A surface built largely from alanine, glycine and proline gives a binder little to grip. This site on phosphohistidine phosphatase from Pleomorphomonas posed that problem, with small side chains and accessible backbone on helical segments beside an acidic loop. A partner for such a surface has to fit closely against the nonpolar parts without stranding the polar groups around them.

The target sequence was: MPRLFILRHAKSPPAISGQKDFDRPLSERGRAAAPVIGRYMADEGYLPDLVLCSPSARTRETFDGVKPFLPERVAVDYVRELYEASLGAMLKVIVTHAEAAERLLVVGHNPSVHRLATTLPEDGDPAELARLGAKFPTASLAVIEFSRTWSEIEPGDGRLIAFVTPADLGGPAGD

The starting binder, a nanobody of 113 residues, was: QVQLQESGGGLVQAGGSLRLSCAASGNTFRNFFFGWYRQAPGKEREFVAAIIKSGRAGYADSVKGRFTISRDNAKNTVYLQMNSLKPEDTAVYYCASGVNFYWGQGTQVTVSS

Computed backbone of the complex, before any changes:
Amino acid sequence: MPRLFILRHAKSPPAISGQKDFDRPLSERGRAAAPVIGRYMADEGYLPDLVLCSPSARTRETFDGVKPFLPERVAVDYVRELYEASLGAMLKVIVTHAEAAERLLVVGHNPSVHRLATTLPEDGDPAELARLGAKFPTASLAVIEFSRTWSEIEPGDGRLIAFVTPADLGGPAGD
Amino acid sequence: QVQLQESGGGLVQAGGSLRLSCAASGNTFRNFFFGWYRQAPGKEREFVAAIIKSGRAGYADSVKGRFTISRDNAKNTVYLQMNSLKPEDTAVYYCASGVNFYWGQGTQVTVSS
């Protein structure tokens, strides 16, 4: 059964004058939060066989913090379309790149990853679905399972398995 | 696309009851979860109640036993029955769905002591 792991990049400082958004790095709090989520993924067995990551500095740095807790040889694709993706663009990236993968990690940006995380599941713990709907903080992880193939997935086809923030795990709060 | 319209708010004395309605239009009402949220002045928006397609519901601890969420698929409507209201329940109440998670104007509930 396909599993989708949705990770929003960790906290990034405000842009400074002359800095391109694409190049904004993680803050010190963001660097501390990423391994907290990575450890959680390993402890729960939420281990991707493919990673699709936005190529921006903050998403790459977030994945760098998570990666030590994942299988050493996990395939990683940096997909530019994820950087400023609409929901539709994200779904297309998933369908196009997932192929034989069963467990897919997407590392991206709000609002698109939040919209992806709220649109796909309709089943799960009602309180967790509602909490996810209200906010998807930096370095938050959503885990969604489907009974359909990647190419067949439509809004409302998933079941929310887990939604966790770094704060839930005793890590630094995101925003 | 699902469009949501909240109604049923008002002024009520402590211990009283209100029923909020969330009318949904658009496709596939039955395939999505729905939630009620509230925001008091100067506070963050908080979860109140949610209901999934199967009809299973969840509640915030602060309202459990006093509030009941339900859905009427024939009317494309989600309800929040609020009993034993307290001044602490005073807030703007919002309805939202997983597909079109956006915040409208909401409906004001004011509970006087």
């Amino acid at each position: 059964m396909p599993r989708l792991f949705i990770l929003r990049h960790a906290k990034s400082p405000p842009a400074i004058s002359g800095q391109k958004d694409f190049d904004r790095p993680l803050s010190e709090r963001g660097r501390a939060a990423a391994p907290v989520i990575g450890r959680y993924m390993a402890d729960e067995g939420y281990l991707p066989d493919l990673v699709l990551c936005s190529p921006s500095a903050r998403t790459r740095e977030t994945f760098d913090g998570v990666k030590p807790f994942l299988p050493e040889r996990v395939a990683v694709d940096y997909v530019r379309e994820l950087y400023e993706a609409s929901l539709g663009a994200m779904l297309k990236v998933i369908v196009t790149h997932a192929e034989a993968a069963e467990r897919l990690l997407v590392v991206g940006h709000n609002p698109s990853v939040h919209r992806l995380a709220t649109t796909l599941p309709e089943d799960g713990d009602p309180a967790e679905l509602a909490r996810l709907g209200a906010k998807f903080p930096t370095a938050s992880l959503a885990v969604i399972e489907f009974s359909r193939t990647w190419s067949e997935i439509e809004p409302g086809d998933g079941r929310l398995i887990a939604f966790v923030t770094p704060a839930d795990l005793g890590g630094p709060a995101g925003d | 696309q699902v469009q949501l319209q909240e109604s049923g708010g008002g002024l009520v004395q402590a211990g009283g009851s209100l029923r909020l309605s969330c009318a949904a239009s658009g496709n596939t009402f039955r395939n999505f979860f729905f939630g009620w949220y509230r925001q008091a002045p100067g506070k963050e928006r908080e979860f109140v109640a949610a209901i999934i397609k199967s009809g299973r519901a969840g509640y915030a601890d602060s309202v459990k036993g006093r509030f009941t969420i339900s859905r009427d698929n024939a009317k494309n409507t989600v309800y929040l029955q609020m009993n034993s209201l307290k001044p602490e329940d005073t807030a703007v109440y919002y309805c939202a769905s997983g597909v079109n998670f956006y915040w409208g104007q909401g409906t004001q509930v004011t509970v006087s002591s």

All structures and outcomes here were computed rather than measured, so read every change in binding as a prediction. Numbering is sequential along each chain and follows no antibody scheme.

At the start, the binder's Ala50, Ile52 and Arg56 surrounded target Pro126, while its Tyr37 and Phe47 covered target Ala130. Binder Lys53 and Arg56 formed salt bridges with target Glu122 and Asp123, respectively. Each mutant was built from, and compared with, the best design so far, called the parent.

## Mutant 1: position 100

Asparagine 100, a CDR3 residue with no lasting target contact, was changed to proline. With proline swapped in, the nanobody ended up a stronger binder in the prediction and became the parent.

Pro100 only grazed target Arg115. Elsewhere, binder Phe33 gained contact with target Ala130, and binder Gly98 lost its backbone hydrogen bond to target Thr118. Proline restricts the backbone, so the benefit may have come from shaping the loop.

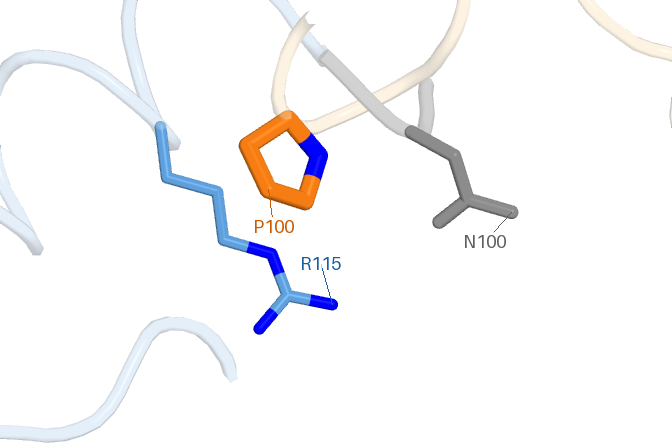
Asparagine 100 to proline near target Arg115, with the old side chain gray, the new one orange and the target blue. Only one of the repeated predictions is pictured each time, with dashes for its possible hydrogen bonds; the text counts only contacts that most of the models share.

## Mutant 2: positions 32 and 50

Phenylalanine 32 to tyrosine was paired with alanine 50 to isoleucine. Phe32, in CDR1, had rested against target Glu122, Pro155 and Gly156, and Ala50, in CDR2, against Pro126. On evaluation, this mutant was predicted to bind far more weakly than the parent.

No reliable binding arrangement emerged. Either the added hydroxyl or the branched bulk at position 50 could have disturbed the fit.

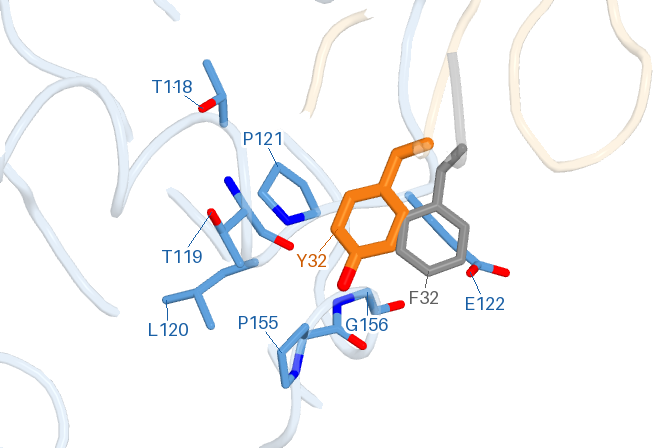
Phenylalanine 32 to tyrosine, laid onto the parent's pose near target Glu122, Pro155 and Gly156.

## Mutant 3: positions 53 and 100

Lysine 53 to histidine replaced the CDR2 residue salt-bridged to target Glu122, and proline 100 to isoleucine replaced the one brushing Arg115. Incorporating both reduced the predicted affinity.

His53 still touched Glu122 but made no salt bridge, as suits a mostly neutral side chain. Ile100 found no lasting contact, and binder Phe33 lost target Ala130. The missing charge, a looser loop or both may have been responsible.

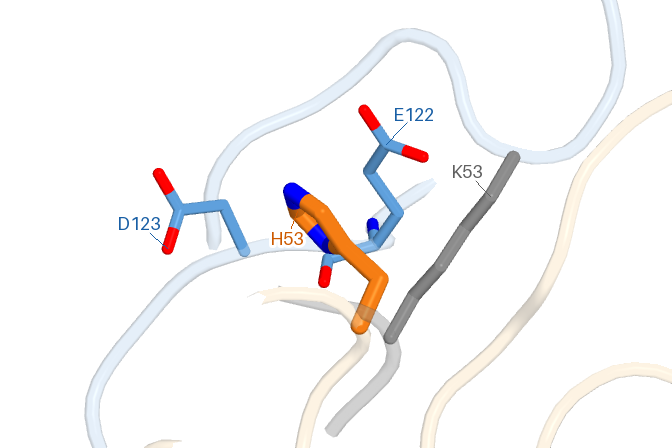
Lysine 53 to histidine beside target Glu122 and Asp123.

## Mutant 4: positions 52 and 101

Isoleucine 52 to methionine came with phenylalanine 101 to tyrosine. Ile52, in CDR2, had leaned on target Pro126, and Phe101, in CDR3, on Gly133. Bearing these substitutions, the binder was expected to hold the target much less strongly.

The complex could not be modelled with confidence. Methionine is more flexible than isoleucine, but this pair could not show whether that mattered.

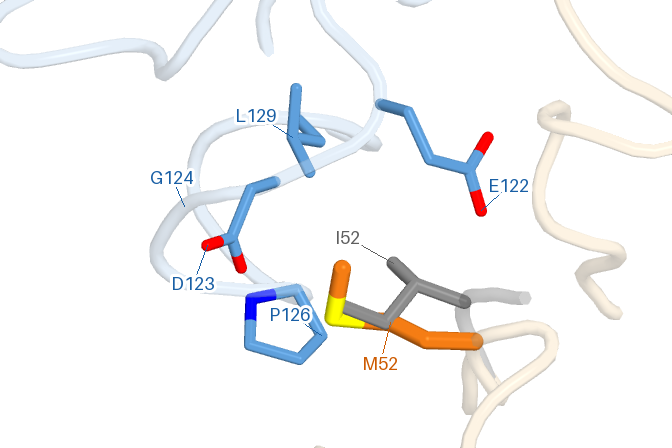
Isoleucine 52 to methionine near target Pro126 and Leu129.

## Mutant 5: position 101

Phenylalanine 101 to tyrosine was next made alone, adding one hydroxyl to the ring over target Gly133. The computed outcome was a binder likely far looser than the parent.

It had no dependable pose, so tyrosine alone was enough to reproduce the previous loss. Glycine lets a ring lie close to the backbone, where there may have been neither room nor a partner for a hydroxyl.

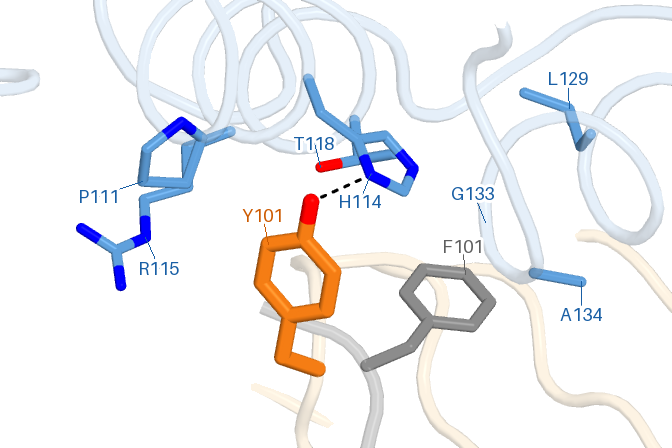
Phenylalanine 101 to tyrosine among target His114, Arg115, Thr118 and Gly133.

## Mutant 6: positions 32 and 101

Phenylalanine 32 to arginine and phenylalanine 101 to serine removed two rings, one from target Glu122, Pro155 and Gly156 and the other from Gly133. With these swapped in, the nanobody ended up a far weaker binder in the model.

Its placement was uncertain. Arginine might seem a natural match for Glu122, but any attraction apparently failed to offset the lost aromatic packing.

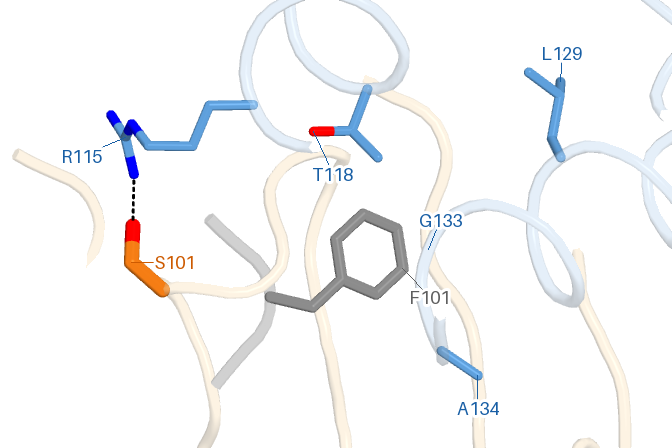
Phenylalanine 101 to serine near target Gly133 and Ala134.

## Mutant 7: positions 52 and 101

Isoleucine 52 to asparagine and phenylalanine 101 to glutamine put amides where hydrocarbon had met target Pro126 and Gly133. When evaluated, this binder was predicted to bind much more weakly than the parent.

No trustworthy contacts could be assigned. Burying an amide costs hydrogen bonds to water, which these patches probably could not replace, although neither substitution was tested alone.

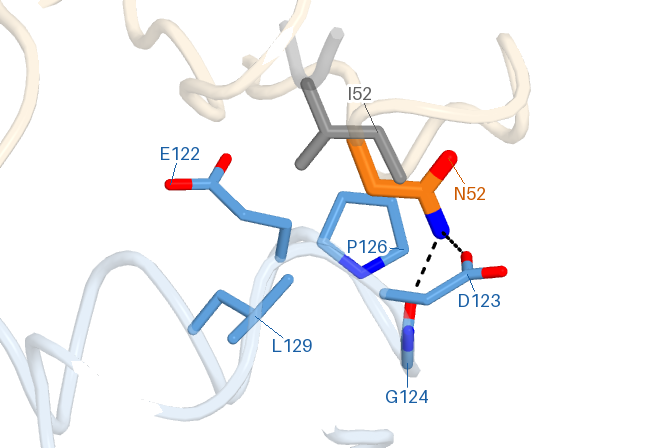
Isoleucine 52 to asparagine near target Gly124 and Pro126.

## Mutant 8: position 101

Phenylalanine 101 to aspartate exchanged the ring on target Gly133 for a short, charged side chain. Incorporating it sharply reduced the computed affinity.

The model settled on no convincing complex. Aspartate offers little packing surface and is costly to strip of water. Together with the tyrosine result, this suggested that the position needed a wholly nonpolar side chain of about phenylalanine's size.

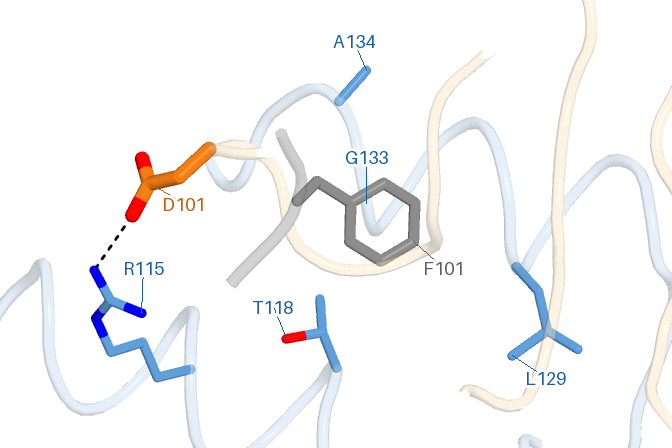
Phenylalanine 101 to aspartate near target Thr118, Leu129 and Gly133.

## Mutant 9: positions 32 and 33

Phenylalanine 32 to tyrosine was combined with phenylalanine 33 to histidine in CDR1. The first ring had touched target Glu122, Pro155 and Gly156, and the second Leu129 and Ala130. Bearing both, the binder was predicted to engage the target far less strongly.

Tyr32 made no persistent contact, and His33 lay against Glu122 instead of the helix. The loss of nonpolar packing at both positions was a plausible cause.

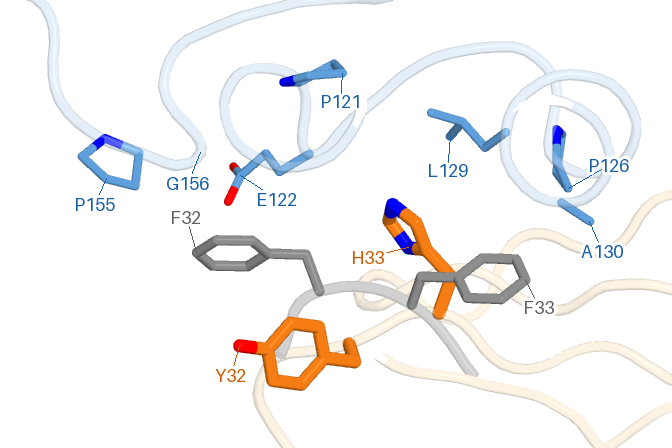
Phenylalanine 33 to histidine and phenylalanine 32 to tyrosine, with target Glu122, Leu129, Ala130 and Pro155.

## Mutant 10: positions 32 and 58

Phenylalanine 32 to tyrosine, at the contact with target Glu122, Pro155 and Gly156, now accompanied glycine 58 to leucine. Gly58, in CDR2, had just skimmed target Pro126. The prediction was a binder likely much looser than the parent.

No reliable pose was available to explain why. All three mutants containing Tyr32 fared badly, which cast suspicion on it, but each carried a second substitution.

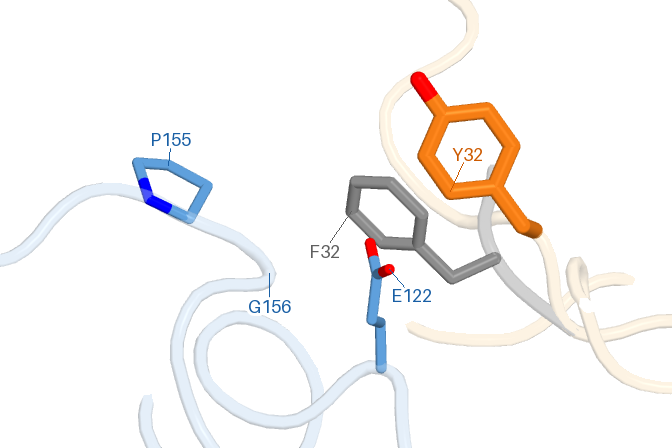
Phenylalanine 32 to tyrosine, superimposed on the parent's pose beside target Glu122, Pro155 and Gly156.

## Mutant 11: position 52

Isoleucine 52 to tyrosine placed a large ring where a compact side chain had met target Pro126. Swapping it in left a far weaker binder, according to the calculation.

The mutant could not be placed confidently. This single substitution implicated position 52 directly, perhaps because a long, flat side chain could not copy isoleucine's fit against the proline.

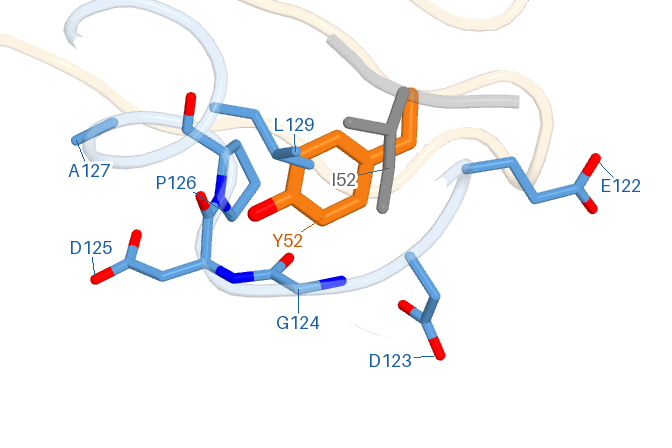
Isoleucine 52 to tyrosine, laid onto the parent's pose near target Gly124, Asp125 and Pro126.

## Mutant 12: positions 52 and 99

Isoleucine 52 to histidine was joined by valine 99 to glutamine in CDR3. The old residues had contacted target Pro126 and Thr119, respectively. Evaluation predicted far weaker binding than the parent's.

His52 hydrogen-bonded to the backbone of target Glu122 instead of covering Pro126, and Gln99 lay against target Thr118. The new hydrogen bond seemingly did not repay the loss of the two original contacts.

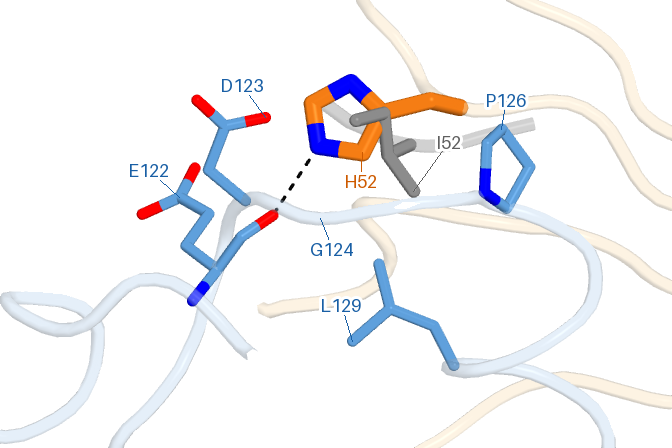
Isoleucine 52 to histidine near target Glu122 and Pro126.

## Mutant 13: position 50

Alanine 50 to proline altered another of the binder's contacts with target Pro126. Incorporating it greatly lowered the expected affinity.

Pro50 kept that contact and also reached target Ala130, so the contacts did not explain the result. Proline lacks a backbone amide hydrogen and may have strained the strand leading into the CDR2 loop.

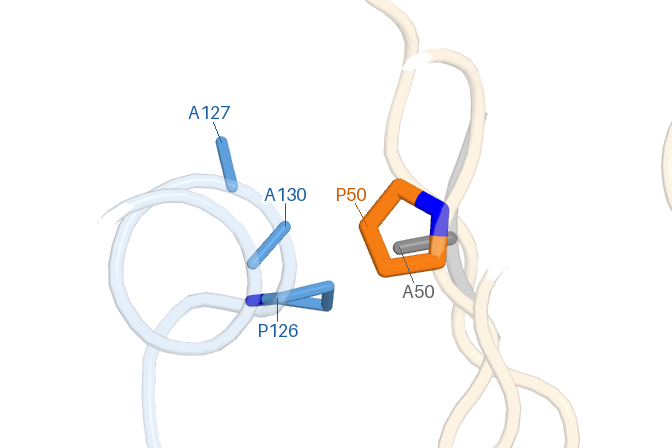
Alanine 50 to proline beside target Pro126, Ala127 and Ala130.

## Mutant 14: position 50

Alanine 50 to arginine replaced the methyl group against target Pro126 with a long, charged side chain. Bearing this substitution, the modelled binder held the target much less strongly.

No credible arrangement was found. Taken with the proline result, this suggested a tight space suited to a small residue with an ordinary backbone.

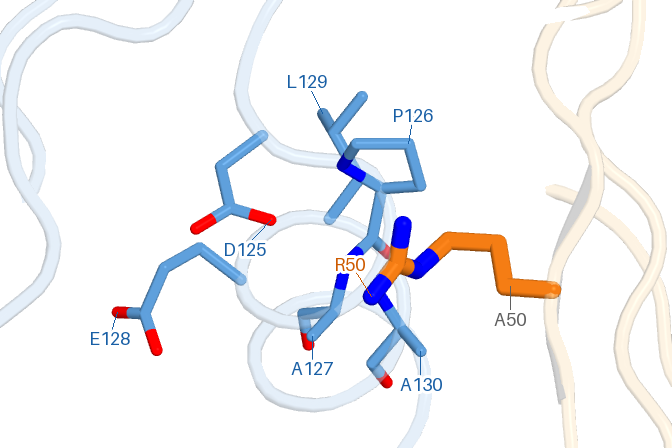
Alanine 50 to arginine, overlaid on the parent's pose near target Pro126, Ala127 and Ala130.

## Mutant 15: positions 30 and 33

Arginine 30 to serine and phenylalanine 33 to leucine were made together in CDR1. Arg30 had lacked a stable contact, whereas Phe33 had rested on target Leu129 and Ala130. The computed outcome was a binder likely tighter than the parent, and both substitutions were kept.

Leu33 preserved both contacts, and Ser30 lightly touched target Glu122. Binder Pro100 now reached target His114, binder Trp103 met target Ala134, and binder Phe101 formed a backbone-to-backbone hydrogen bond with target Gly133. The smaller leucine may have let CDR3 settle closer, though its effect could not be separated from serine's.

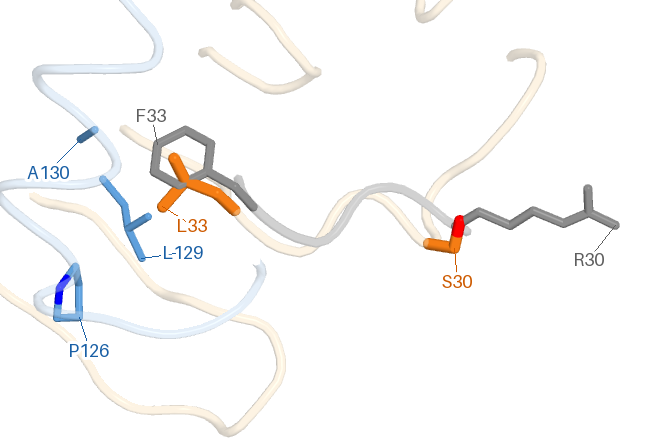
Phenylalanine 33 to leucine and arginine 30 to serine, with target Pro126, Leu129 and Ala130.

## What the predictions favored

The best design overall was mutant 15: QVQLQESGGGLVQAGGSLRLSCAASGNTFSNFLFGWYRQAPGKEREFVAAIIKSGRAGYADSVKGRFTISRDNAKNTVYLQMNSLKPEDTAVYYCASGVPFYWGQGTQVTVSS

It carried arginine 30 to serine, phenylalanine 33 to leucine and asparagine 100 to proline. Its predicted binding was far better than that of the starting nanobody, although the interface was modelled with only moderate confidence.

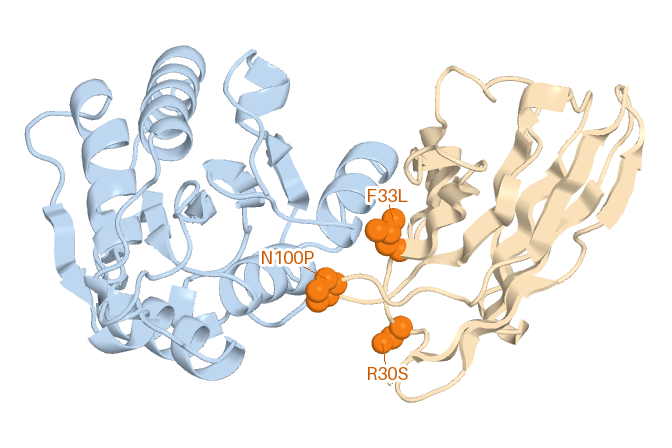
The final complex, with the target pale blue, the binder pale orange and the side chains changed from the start as orange spheres.

The predictions favored closely fitted nonpolar side chains at the center: a small Ala50 and a branched Ile52 against target Pro126, Leu33 against target Leu129 and Ala130, and Phe101 over target Ala130, Gly133 and Ala134. Around them, binder Phe32 had shifted onto target Pro121, Glu122 and Leu129, while Val99 and a rigid Pro100 met the target helix between His114 and Thr119.

Binder Phe47 and Trp103 added framework packing, Tyr37 hydrogen-bonded to the backbone of target Ala130, and Arg56 paired with target Asp123, though none of these four was varied.

The changes to avoid were a hydroxyl or negative charge at binder position 101, a large ring at 52, and proline or arginine at 50. More polar residues at 32, 33, 52 and 99 also looked unfavorable, on the weaker evidence of paired substitutions. Overall, the models preferred a snug hydrophobic center, with polar groups kept where they could find a partner without displacing that packing.